User: The target is the DUF551 domain-containing protein from Streptomyces. The surface the binder covers is a patch of strands, helices and loops, greasy in the middle and dotted with charges. The binder is an 83-residue minibinder.
Target sequence: MDTEAKSYPLPDGRDIGEAVDSALKASHAADLRLGRVMAVVTAAAVRDVLTDCDHDAPFDAEWVEVTETGDGSLFATGWYWSASGERTAFEDVIGDPANKVFDINEWTPHLDETNREVWQPISERLPDDSDGRAMWRINLAAAAALPLA
Starting binder sequence: PKLTDREVRYIRYKLVKIVEKYRDVPGKRRDPDFVREVKEVIRRFFPGVSPEEMDEVLRLLDESGDVEEAAVLIVAMLRERHQ

Co-folded model of the target and the binder:
Amino acid sequence: MDTEAKSYPLPDGRDIGEAVDSALKASHAADLRLGRVMAVVTAAAVRDVLTDCDHDAPFDAEWVEVTETGDGSLFATGWYWSASGERTAFEDVIGDPANKVFDINEWTPHLDETNREVWQPISERLPDDSDGRAMWRINLAAAAALPLA
Amino acid sequence: PKLTDREVRYIRYKLVKIVEKYRDVPGKRRDPDFVREVKEVIRRFFPGVSPEEMDEVLRLLDESGDVEEAAVLIVAMLRERHQ
């Protein structure tokens, strides 16, 4: 008389497959939505850094420069670009390299491989940095226009 | 890939801010939210960090009398081992 092994019976394989597909689609949609929200917030953060949160102040940033980090998330390099293509360090505008530039990097980690299809189409590839890391500039107007829902 | 000077300053800054956020929590090292926030910062820039190294990071942040000095030591240690 054999002792039966513990069994955790599986529901019908078609039902499991449908449940998995549905869950993966929902997970992917959430990743994309987070990417859109974080891109919008990144654009707002760039404006806030350059204007010291004065929403009436003019600023000339069209693009924010980012690099891909070791885990594939984006990190703002400390540079931005005007519509005419002029590259400017945030520090040259706001003074000492203060923690204000780091405010942008609170949001860019949420732009990563899981939502690349959100941020890459609104970005332009730049030459790799000196360590061979992929570099991009993100269009701020396009980011700000992304749907939140 | 080798961290830039800005990335090094950011990691140090972020670790200090996390410790300040939890300054009123005794035994921060055992607080799951503190641990999660520290792990997120460290793993982003040092994805190969070991559990033993992470425990060392958490201990230094919890036990330090000078959080800025602890942040400097942590980043230096991890760069030496992983870069």
């Amino acid at each position: 008389m054999d002792t039966e092994a513990k069994s955790y019976p599986l529901p019908d394989g078609r039902d499991i497959g449908e449940a998995v597909d549905s869950a993966l689609k929902a997970s992917h949609a959430a990743d994309l939505r987070l990417g859109r929200v974080m891109a919008v917030v990144t654009a707002a953060a760039v404006r806030d850094v350059l204007t010291d949160c004065d929403h009436d102040a003019p600023f000339d940033a069209e693009w924010v420069e980012v690099t891909e980090t070791g885990d594939g998330s984006l990190f703002a390099t400390g540079w931005y670009w005007s519509a005419s293509g002029e590259r400017t360090a945030f520090e040259d505008v706001i003074g000492d390299p203060a923690n204000k530039v780091f405010d942008i990097n609170e949001w860019t980690p949420h732009l990563d491989e899981t939502n690349r299809e959100v941020w890459q189409p609104i970005s332009e590839r730049l030459p790799d940095d000196s360590d061979g890391r992929a570099m991009w500039r993100i269009n701020l107007a396009a980011a700000a226009a992304l749907p939140l829902a | 890939p080798k961290l830039t000077d800005r990335e090094v300053r950011y990691i140090r800054y972020k670790l200090v801010k996390i410790v300040e956020k939890y300054r009123d929590v005794p035994g921060k090292r055992r607080d799951p939210d503190f641990v999660r926030e520290v792990k997120e910062v460290i793993r982003r820039f040092f994805p190969g960090v070991s559990p033993e190294e992470m425990d060392e990071v958490l201990r230094l942040l919890d036990e330090s009398g000078d959080v800025e000095e602890a942040a400097v030591l942590i980043v230096a240690m991890l760069r030496e081992r992983h870069q």
What does the starting design touch on that surface?

Reply: The greasy middle is the target's Phe75, on a strand, and Phe102, on a helix. The binder's first helix lies here: its Arg6, Glu7 and Tyr10 pack on Phe75, and its Tyr10 and Tyr13 on Phe102. Around these, binder Arg6 pairs with target Glu91, binder Glu7 with target Arg133, and binder Lys14 with target Glu106. The binder's second helix adds Arg44, near target Asp71 and Pro109, and Phe45, against target Thr69 and Phe75. The structures and the binding outcomes discussed here are all computed, not measured, so whether any of these designs really binds is unknown.

User: Take the starting design as the parent. Does the candidate with p.Pro1Asp and p.Glu7Lys do anything to binding at all?

Reply: Yes, it is predicted to weaken it. In the parent, binder Glu7 packs on target Phe75 and forms a salt bridge with target Arg133, while Pro1, in the leading loop, only grazes Arg133. The model settles on no clear placement for the new side chains. A likely reason is charge: Lys7 would put a positive group where the target already has one. The two substitutions are not separated, and the parent stays.

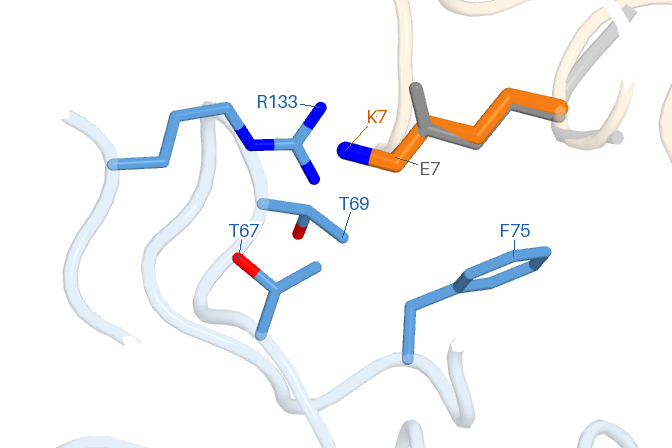
Close-up of p.Glu7Lys laid onto the parent's pose, with the old side chain in gray, the new one in orange and the target's Thr67, Thr69, Phe75 and Arg133 in blue. Only one of the repeated predictions is pictured each time, with dashes for its possible hydrogen bonds; a bond that most other predictions lack is treated as absent in the text.

User: Will p.Lys14Leu let the binder engage the target more strongly?

Reply: No, less strongly, by prediction. Binder Lys14, on the first helix, forms a salt bridge with target Glu106. Leucine has no charge to offer that acid, which probably explains the loss, though the variant's own contacts are not reliably modelled. The parent is unchanged.

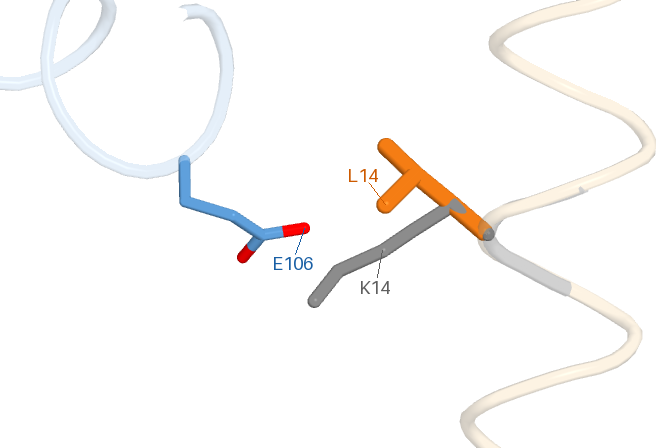
Close-up of p.Lys14Leu laid onto the parent's pose, with the target's Glu106.

User: Is it true that p.Lys2Glu together with p.Lys14Ile would leave binding to the target unaffected?

Reply: No, binding is predicted to drop. Binder Lys14 again gives up its salt bridge with target Glu106, and isoleucine, like leucine, cannot replace it. Lys2, in the leading loop, has only slight contact with target Asp131 and Arg133. The loss at position 14 is a plausible cause, but this pair cannot show how much p.Lys2Glu adds. No dependable pose emerges for either new residue, and the parent is kept.

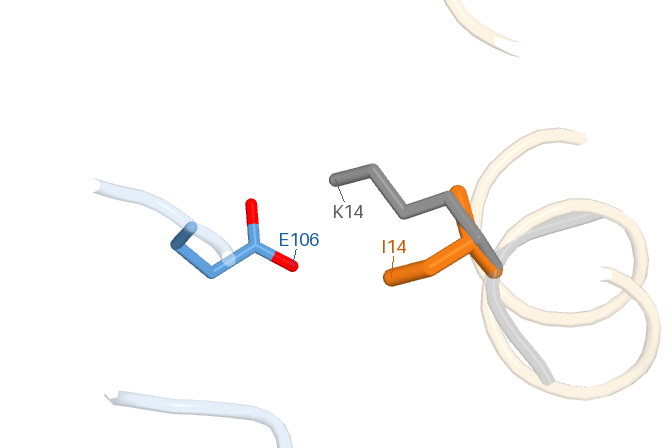
Close-up of p.Lys14Ile laid onto the parent's pose, with the target's Glu106.

User: True or false: the variant with p.Arg9Pro and p.Tyr10Phe binds the target less tightly than the parent does.

Reply: True, it is predicted to bind less tightly. Binder Tyr10 packs on target Phe75, Phe102 and Asn105, and its side chain hydrogen-bonds to the backbone of Asn105. Phenylalanine keeps the ring but not the hydroxyl. Its neighbour Arg9 lightly touches target Glu91 and Phe102, and proline there is likely to disturb the helix. Either change could be to blame, and the variant's interface is left unresolved. The parent does not change.

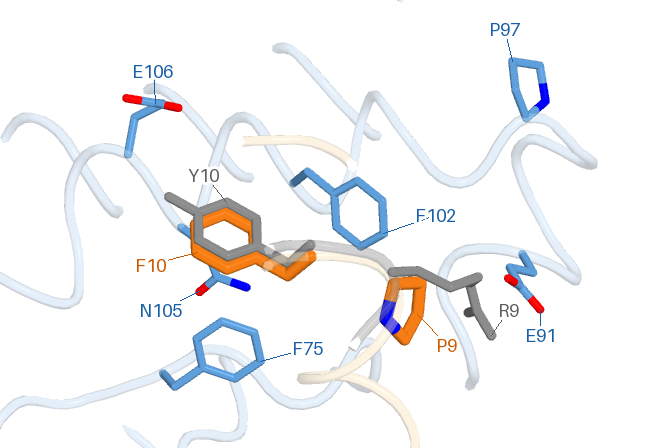
Close-up of p.Tyr10Phe and p.Arg9Pro, with the target's Phe75, Glu91, Phe102 and Asn105 among the residues drawn.

User: Tell me whether the variant with p.Arg6Phe and p.Arg44Met gains or loses affinity for the target.

Reply: It is predicted to gain affinity. Arg6 packs on target Phe75, Thr77 and Gly78, hydrogen-bonds to the backbone of Thr77 and pairs with Glu91. Phe6 gives up the polar bonds but keeps the packing and extends it to target Val101 and Phe102. Arg44 loses its hydrogen bonds to target Ser73 and the backbone of Leu74, and Met44 packs on Thr69 and Pro109. The backbone of binder Lys2 also gains a hydrogen bond to target Asp131. Greasy side chains probably suit this greasy surface, though the two substitutions are not told apart. Both carry forward into the new parent.

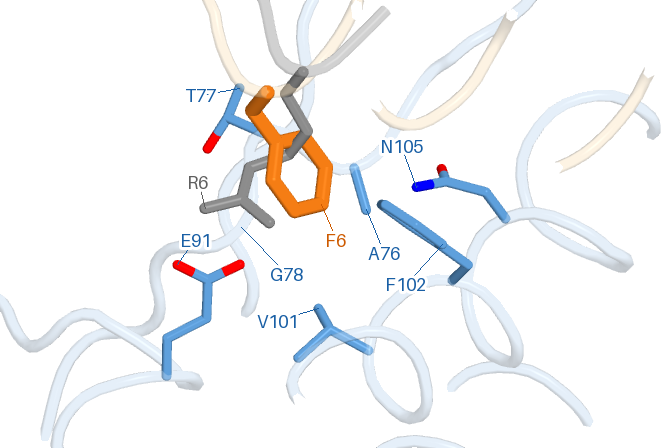
Close-up of p.Arg6Phe, with the target's Thr77, Gly78, Glu91, Val101 and Phe102 among the residues drawn.

User: Does combining p.Lys2Ile and p.Glu7Leu do anything to binding?

Reply: Yes, it is predicted to weaken it greatly. In the parent, binder Glu7 packs on target Phe75 and pairs with Arg133, and leucine cannot form that salt bridge. The backbone of binder Lys2 holds target Asp131. The model finds no firm position for either replacement, so the damage cannot be divided between them. The parent remains.

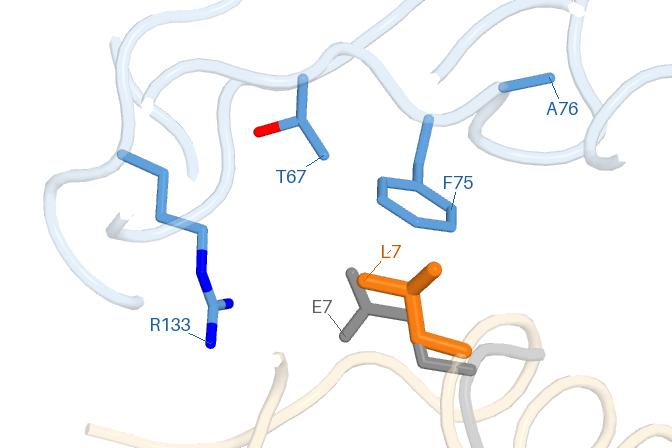
Close-up of p.Glu7Leu, with the target's Thr67, Phe75, Ala76 and Arg133.

User: Will p.Arg23Ser let the binder engage the target more strongly?

Reply: No, about as strongly, as far as the prediction can tell. Position 23 is in a binder loop with no steady contact to the target, either as arginine or as serine. A residue that far from the interface would be expected to matter little. The substitution is not carried forward.

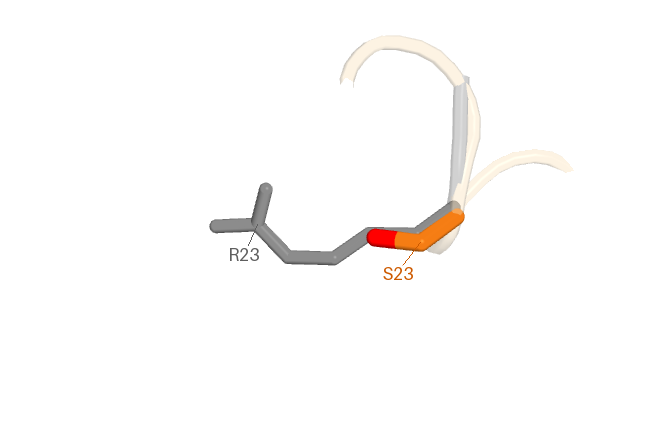
Close-up of p.Arg23Ser, with no target residue close enough to be drawn.

User: Is it true that p.Val19Ala with p.Glu40Arg would leave binding to the target unaffected?

Reply: No, binding is predicted to rise. Val19, on the first helix, has no steady target contact, and neither does Ala19. Glu40, on the second helix, has none either, but Arg40 just reaches target Pro109 and His110. Arginine's length may help it get there. That contact is slight, and the pair does not show which substitution matters. Both enter the new parent.

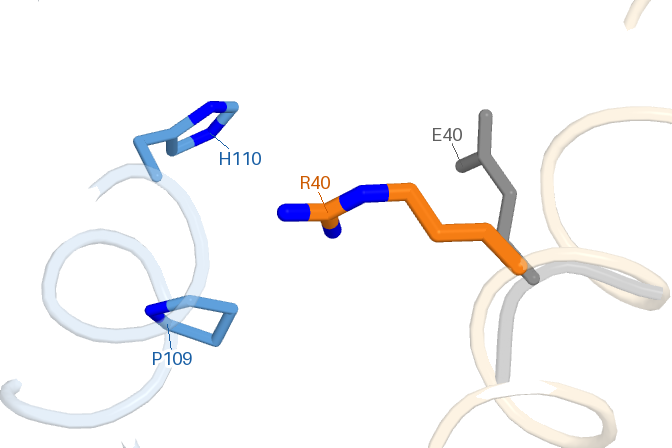
Close-up of p.Glu40Arg, with the target's Pro109 and His110.

User: True or false: the p.Tyr13Leu variant binds the target less tightly than the parent does.

Reply: True, it is predicted to bind less tightly. Binder Tyr13 packs on target Asn99 and Phe102, and Leu13 touches the same two residues. Binder Arg9 even gains packing on Phe102. The list of contacts therefore does not explain the loss; the missing aromatic ring and hydroxyl may. Tyr13 stays in the parent.

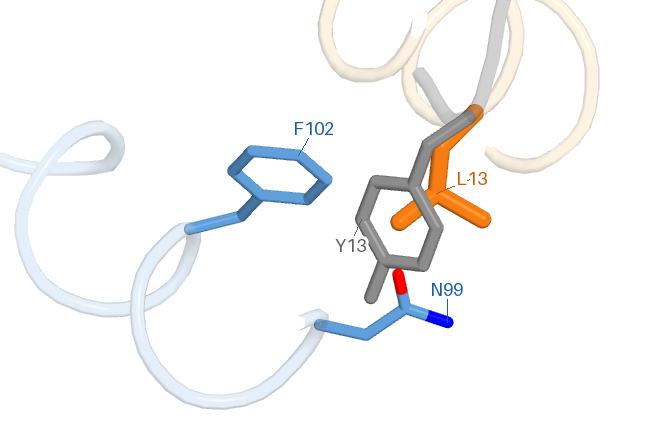
Close-up of p.Tyr13Leu, with the target's Asn99 and Phe102.

User: Tell me whether the variant with p.Arg9Val and p.Met44Leu gains or loses affinity for the target.

Reply: It is predicted to lose a great deal of affinity. In this parent, binder Arg9 forms a salt bridge with target Glu91, which uncharged valine cannot do. Met44 packs on target Thr69, Asp71 and Pro109, and its backbone hydrogen-bonds to that of Gly70. The variant's binding pose is too uncertain to read, so the shares of the two substitutions stay unknown. The parent holds.

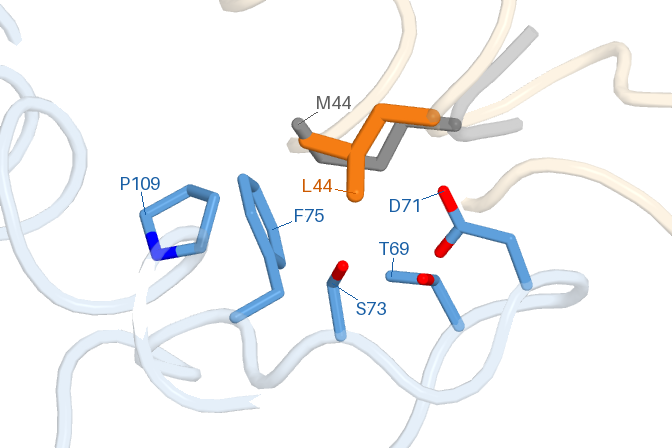
Close-up of p.Met44Leu, with the target's Thr69, Asp71, Ser73, Phe75 and Pro109.

User: Does p.Phe6Tyr do anything to binding at all?

Reply: Not really; it is predicted to be neutral. Tyr6 keeps all of Phe6's packing, on target Phe75, Thr77, Gly78, Val101 and Phe102, and adds a hydrogen bond to Asn105. Binder Met44 also picks up packing on Phe75. These extras bring no predicted gain, and the contacts do not say why. An aromatic ring seems to be what counts here. Phe6 stays in the parent.

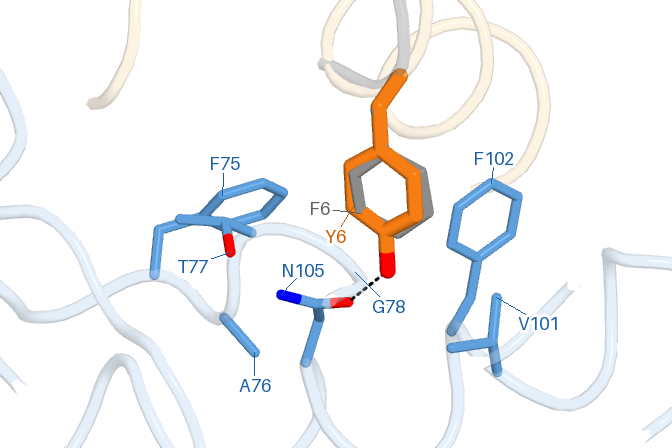
Close-up of p.Phe6Tyr, with the target's Phe75, Thr77, Val101, Phe102 and Asn105 among the residues drawn.

User: Will p.Phe6Pro let the binder engage the target more strongly?

Reply: No, far less strongly, by prediction. The parent's Phe6 packs across five target residues, from Phe75 to Phe102. Proline has no aromatic ring and tends to break helices, so both the packing and the helix probably suffer. The model gives no trustworthy contacts for Pro6, and the parent is retained.

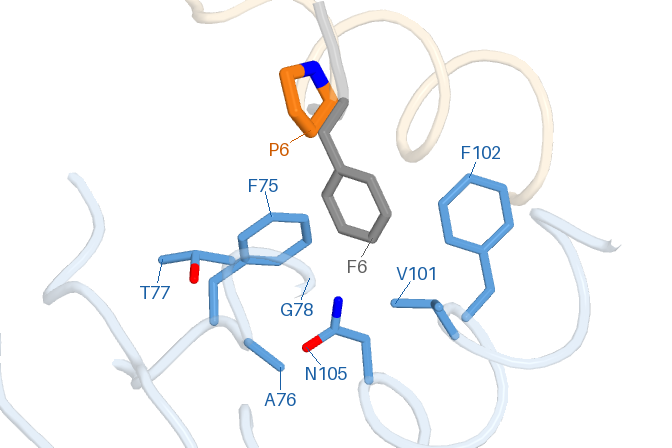
Close-up of p.Phe6Pro, with the target's Phe75, Thr77, Gly78, Val101 and Phe102 among the residues drawn.

User: Is it true that p.Phe6Tyr plus p.Arg9Lys would leave binding to the target unaffected?

Reply: No, binding is predicted to drop. Tyr6 keeps most of its packing but leaves target Gly78. Lys9 loses the salt bridge Arg9 makes with target Glu91 and merely brushes Phe102, and binder Pro1 lets go of Asp131. Since p.Phe6Tyr alone is neutral in this same parent, p.Arg9Lys is the likelier cause. Positive charge by itself seems not to be enough at position 9. Neither substitution is kept.

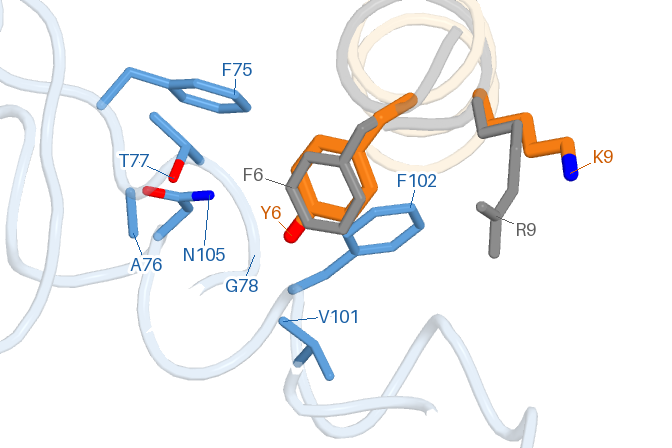
Close-up of p.Phe6Tyr and p.Arg9Lys, with the target's Phe75, Thr77, Val101, Phe102 and Asn105 among the residues drawn.

User: True or false: the variant with p.Tyr10Arg and p.Phe45Tyr binds the target less tightly than the parent does.

Reply: True, and the predicted drop is large. Binder Tyr10 packs on target Phe75, Phe102 and Asn105, while Phe45, on the second helix, packs on Phe75. One substitution brings a charge and the other a hydroxyl to greasy surroundings, which may be unfavourable. The new contacts cannot be pinned down, and the pair alone does not assign the blame. The parent stands.

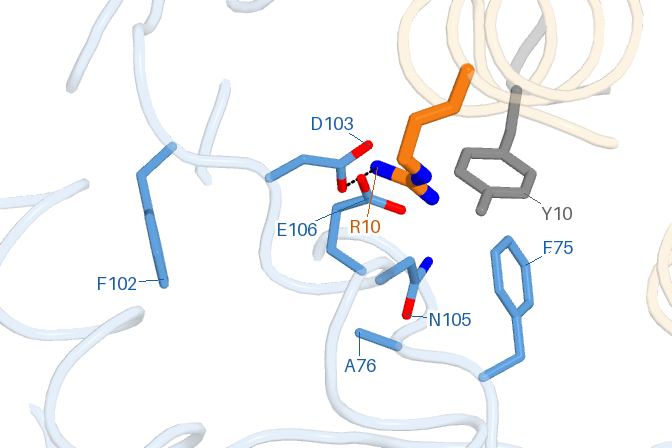
Close-up of p.Tyr10Arg, with the target's Phe75, Phe102, Asp103, Asn105 and Glu106 among the residues drawn.

User: Tell me whether the variant with p.Pro1His and p.Phe6Ser gains or loses affinity for the target.

Reply: It is predicted to lose much of its affinity. Ser6 only skims target Phe75 and Phe102, where Phe6 packs broadly; serine is small and polar, so it probably leaves the greasy patch uncovered. His1 keeps target Arg133 but not Asp131. The backbone bond from binder Lys2 to Asp131 and the packing of binder Pro47 on Gly70 go too. The share due to p.Pro1His is unknown, and the parent is unaltered.

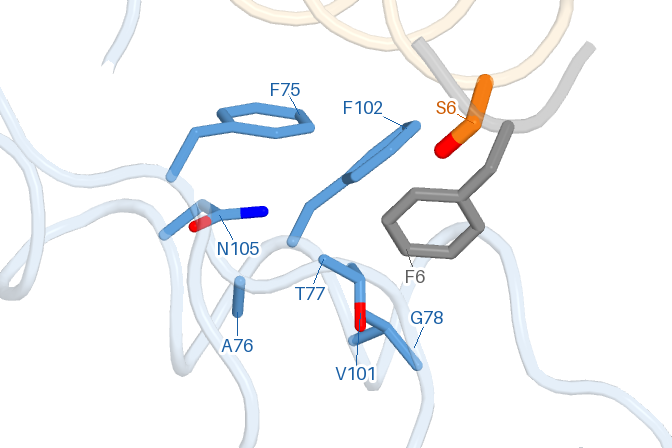
Close-up of p.Phe6Ser, with the target's Phe75, Thr77, Gly78, Val101 and Phe102 among the residues drawn.

User: Does p.Lys2Arg alongside p.Glu7Leu do anything to binding?

Reply: Yes, it is predicted to weaken it greatly. Arginine keeps the positive charge at position 2, while leucine again removes the partner of target Arg133. That makes the lost salt bridge a reasonable suspect, but p.Glu7Leu is still not tested by itself. No pose is clear enough to settle it. The parent is not replaced.

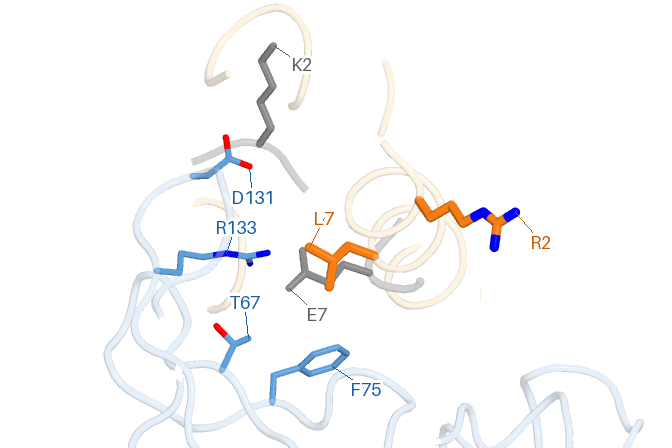
Close-up of p.Lys2Arg and p.Glu7Leu laid onto the parent's pose, with the target's Thr67, Phe75, Asp131 and Arg133.

User: Will p.Phe45Tyr, on its own, let the binder engage the target more strongly?

Reply: No, far less strongly, by prediction. Phe45 packs on target Phe75, and tyrosine differs only by a hydroxyl, so a polar group is probably poorly tolerated at this spot. The substitution is enough by itself for a large predicted loss, which leaves the effect of p.Tyr10Arg in the earlier pair undetermined. The model offers no settled contacts for Tyr45, and Phe45 remains in the parent.

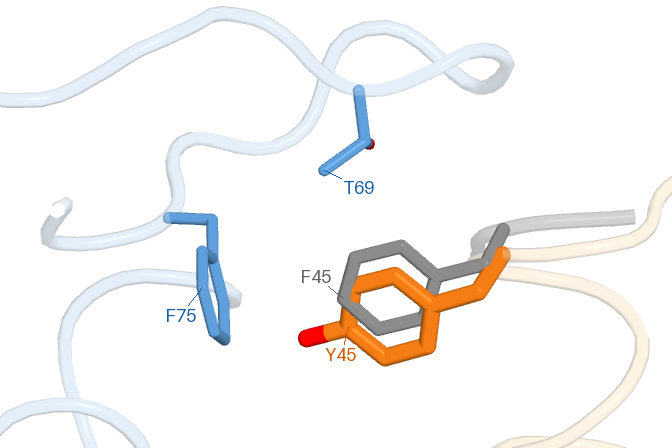
Close-up of p.Phe45Tyr, with the target's Thr69 and Phe75.

User: Is it true that p.Tyr10Asn would leave binding to the target unaffected?

Reply: No, binding is predicted to rise, and by a large margin. Asn10 still packs on target Phe75, Phe102 and Asn105, and its side chain now hydrogen-bonds to Asn105 and to the backbone of Phe102. Nearby, binder Tyr13 gains packing and a hydrogen bond on target Asp103, and Arg9 packs on Phe102. Phe6 gives up Phe75, and Pro47 gives up Gly70. A small, polar side chain probably fits here because it can bond without filling the space a ring needs. Asn10 joins the new parent.

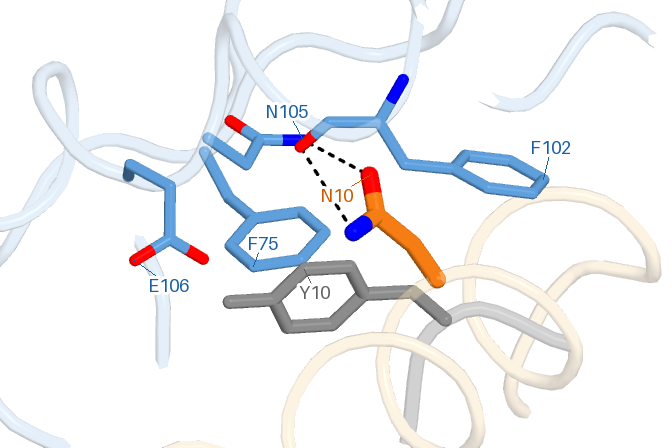
Close-up of p.Tyr10Asn, with the target's Phe75, Phe102, Asn105 and Glu106.

User: True or false: the variant with p.Lys2Tyr and p.Phe6Tyr binds the target less tightly than the parent does.

Reply: True, it is predicted to bind less tightly. Tyr2 keeps the backbone hydrogen bond to target Asp131, and Tyr6 keeps Phe6's packing and adds a hydrogen bond to the backbone of Val101. Binder Pro1, however, loses its packing on Asp131 and Arg133, which may account for the drop. The two substitutions are not separated in this parent, which stays as it is.

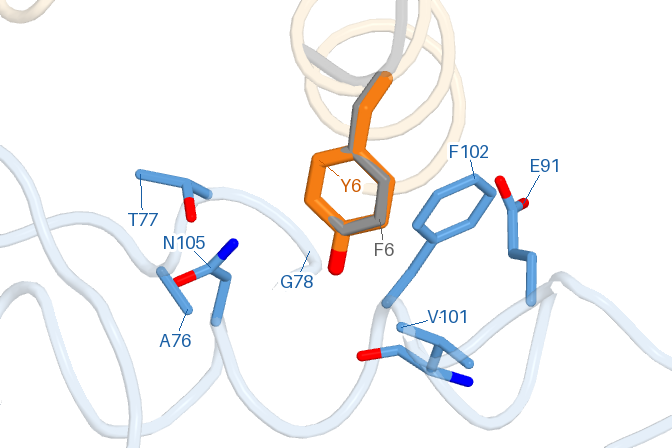
Close-up of p.Phe6Tyr, with the target's Thr77, Gly78, Glu91, Val101 and Phe102 among the residues drawn.

User: Which design is the best overall, then?

Reply: It is the parent carrying p.Arg6Phe, p.Tyr10Asn, p.Val19Ala, p.Glu40Arg and p.Arg44Met, predicted to bind far better than the starting design.
Final binder sequence: PKLTDFEVRNIRYKLVKIAEKYRDVPGKRRDPDFVREVKRVIRMFFPGVSPEEMDEVLRLLDESGDVEEAAVLIVAMLRERHQ

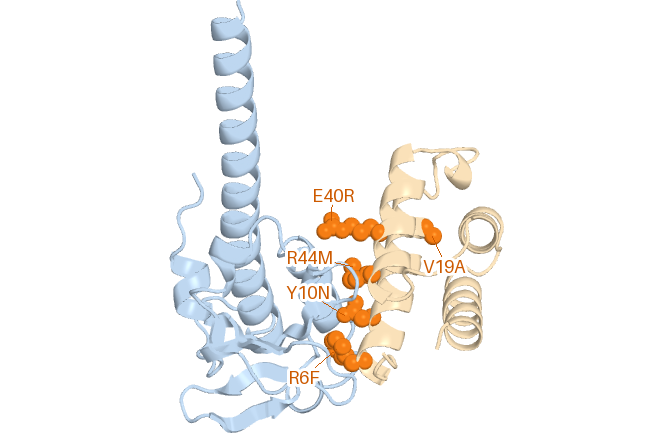
The whole final complex, with the target in pale blue, the binder in pale orange and the side chains that differ from the start as orange spheres.

User: What does this target want from a binder?

Reply: The predictions favor a first helix that covers target Phe75 and Phe102 and meets the charges around them. Position 6 wants an aromatic ring: phenylalanine and tyrosine score alike when compared directly, while proline, and serine in a pair, do badly. Position 10 favors asparagine, small and able to hydrogen-bond. Position 13 favors tyrosine over leucine.

Charges should match their partners. Lys14 suits target Glu106, and losing its charge is costly. Arg9 suits Glu91, with lysine apparently a poor stand-in. Glu7 suits Arg133; every replacement there loses, though always beside a second substitution. The same doubt covers the leading loop, where Pro1 and Lys2 sit by target Asp131 and Arg133 and no change tried brings a gain.

On the second helix, Phe45 should stay free of a hydroxyl. Met44, near Thr69 and Pro109, and Arg40, which in the final model hydrogen-bonds to His110 and the backbone of Pro109, both arrive in winning pairs, so their own contributions are less certain. What to avoid is proline within the first helix, polar groups against Phe75 at position 45, and the loss or reversal of a paired charge. Position 23, away from the target, seems free to vary.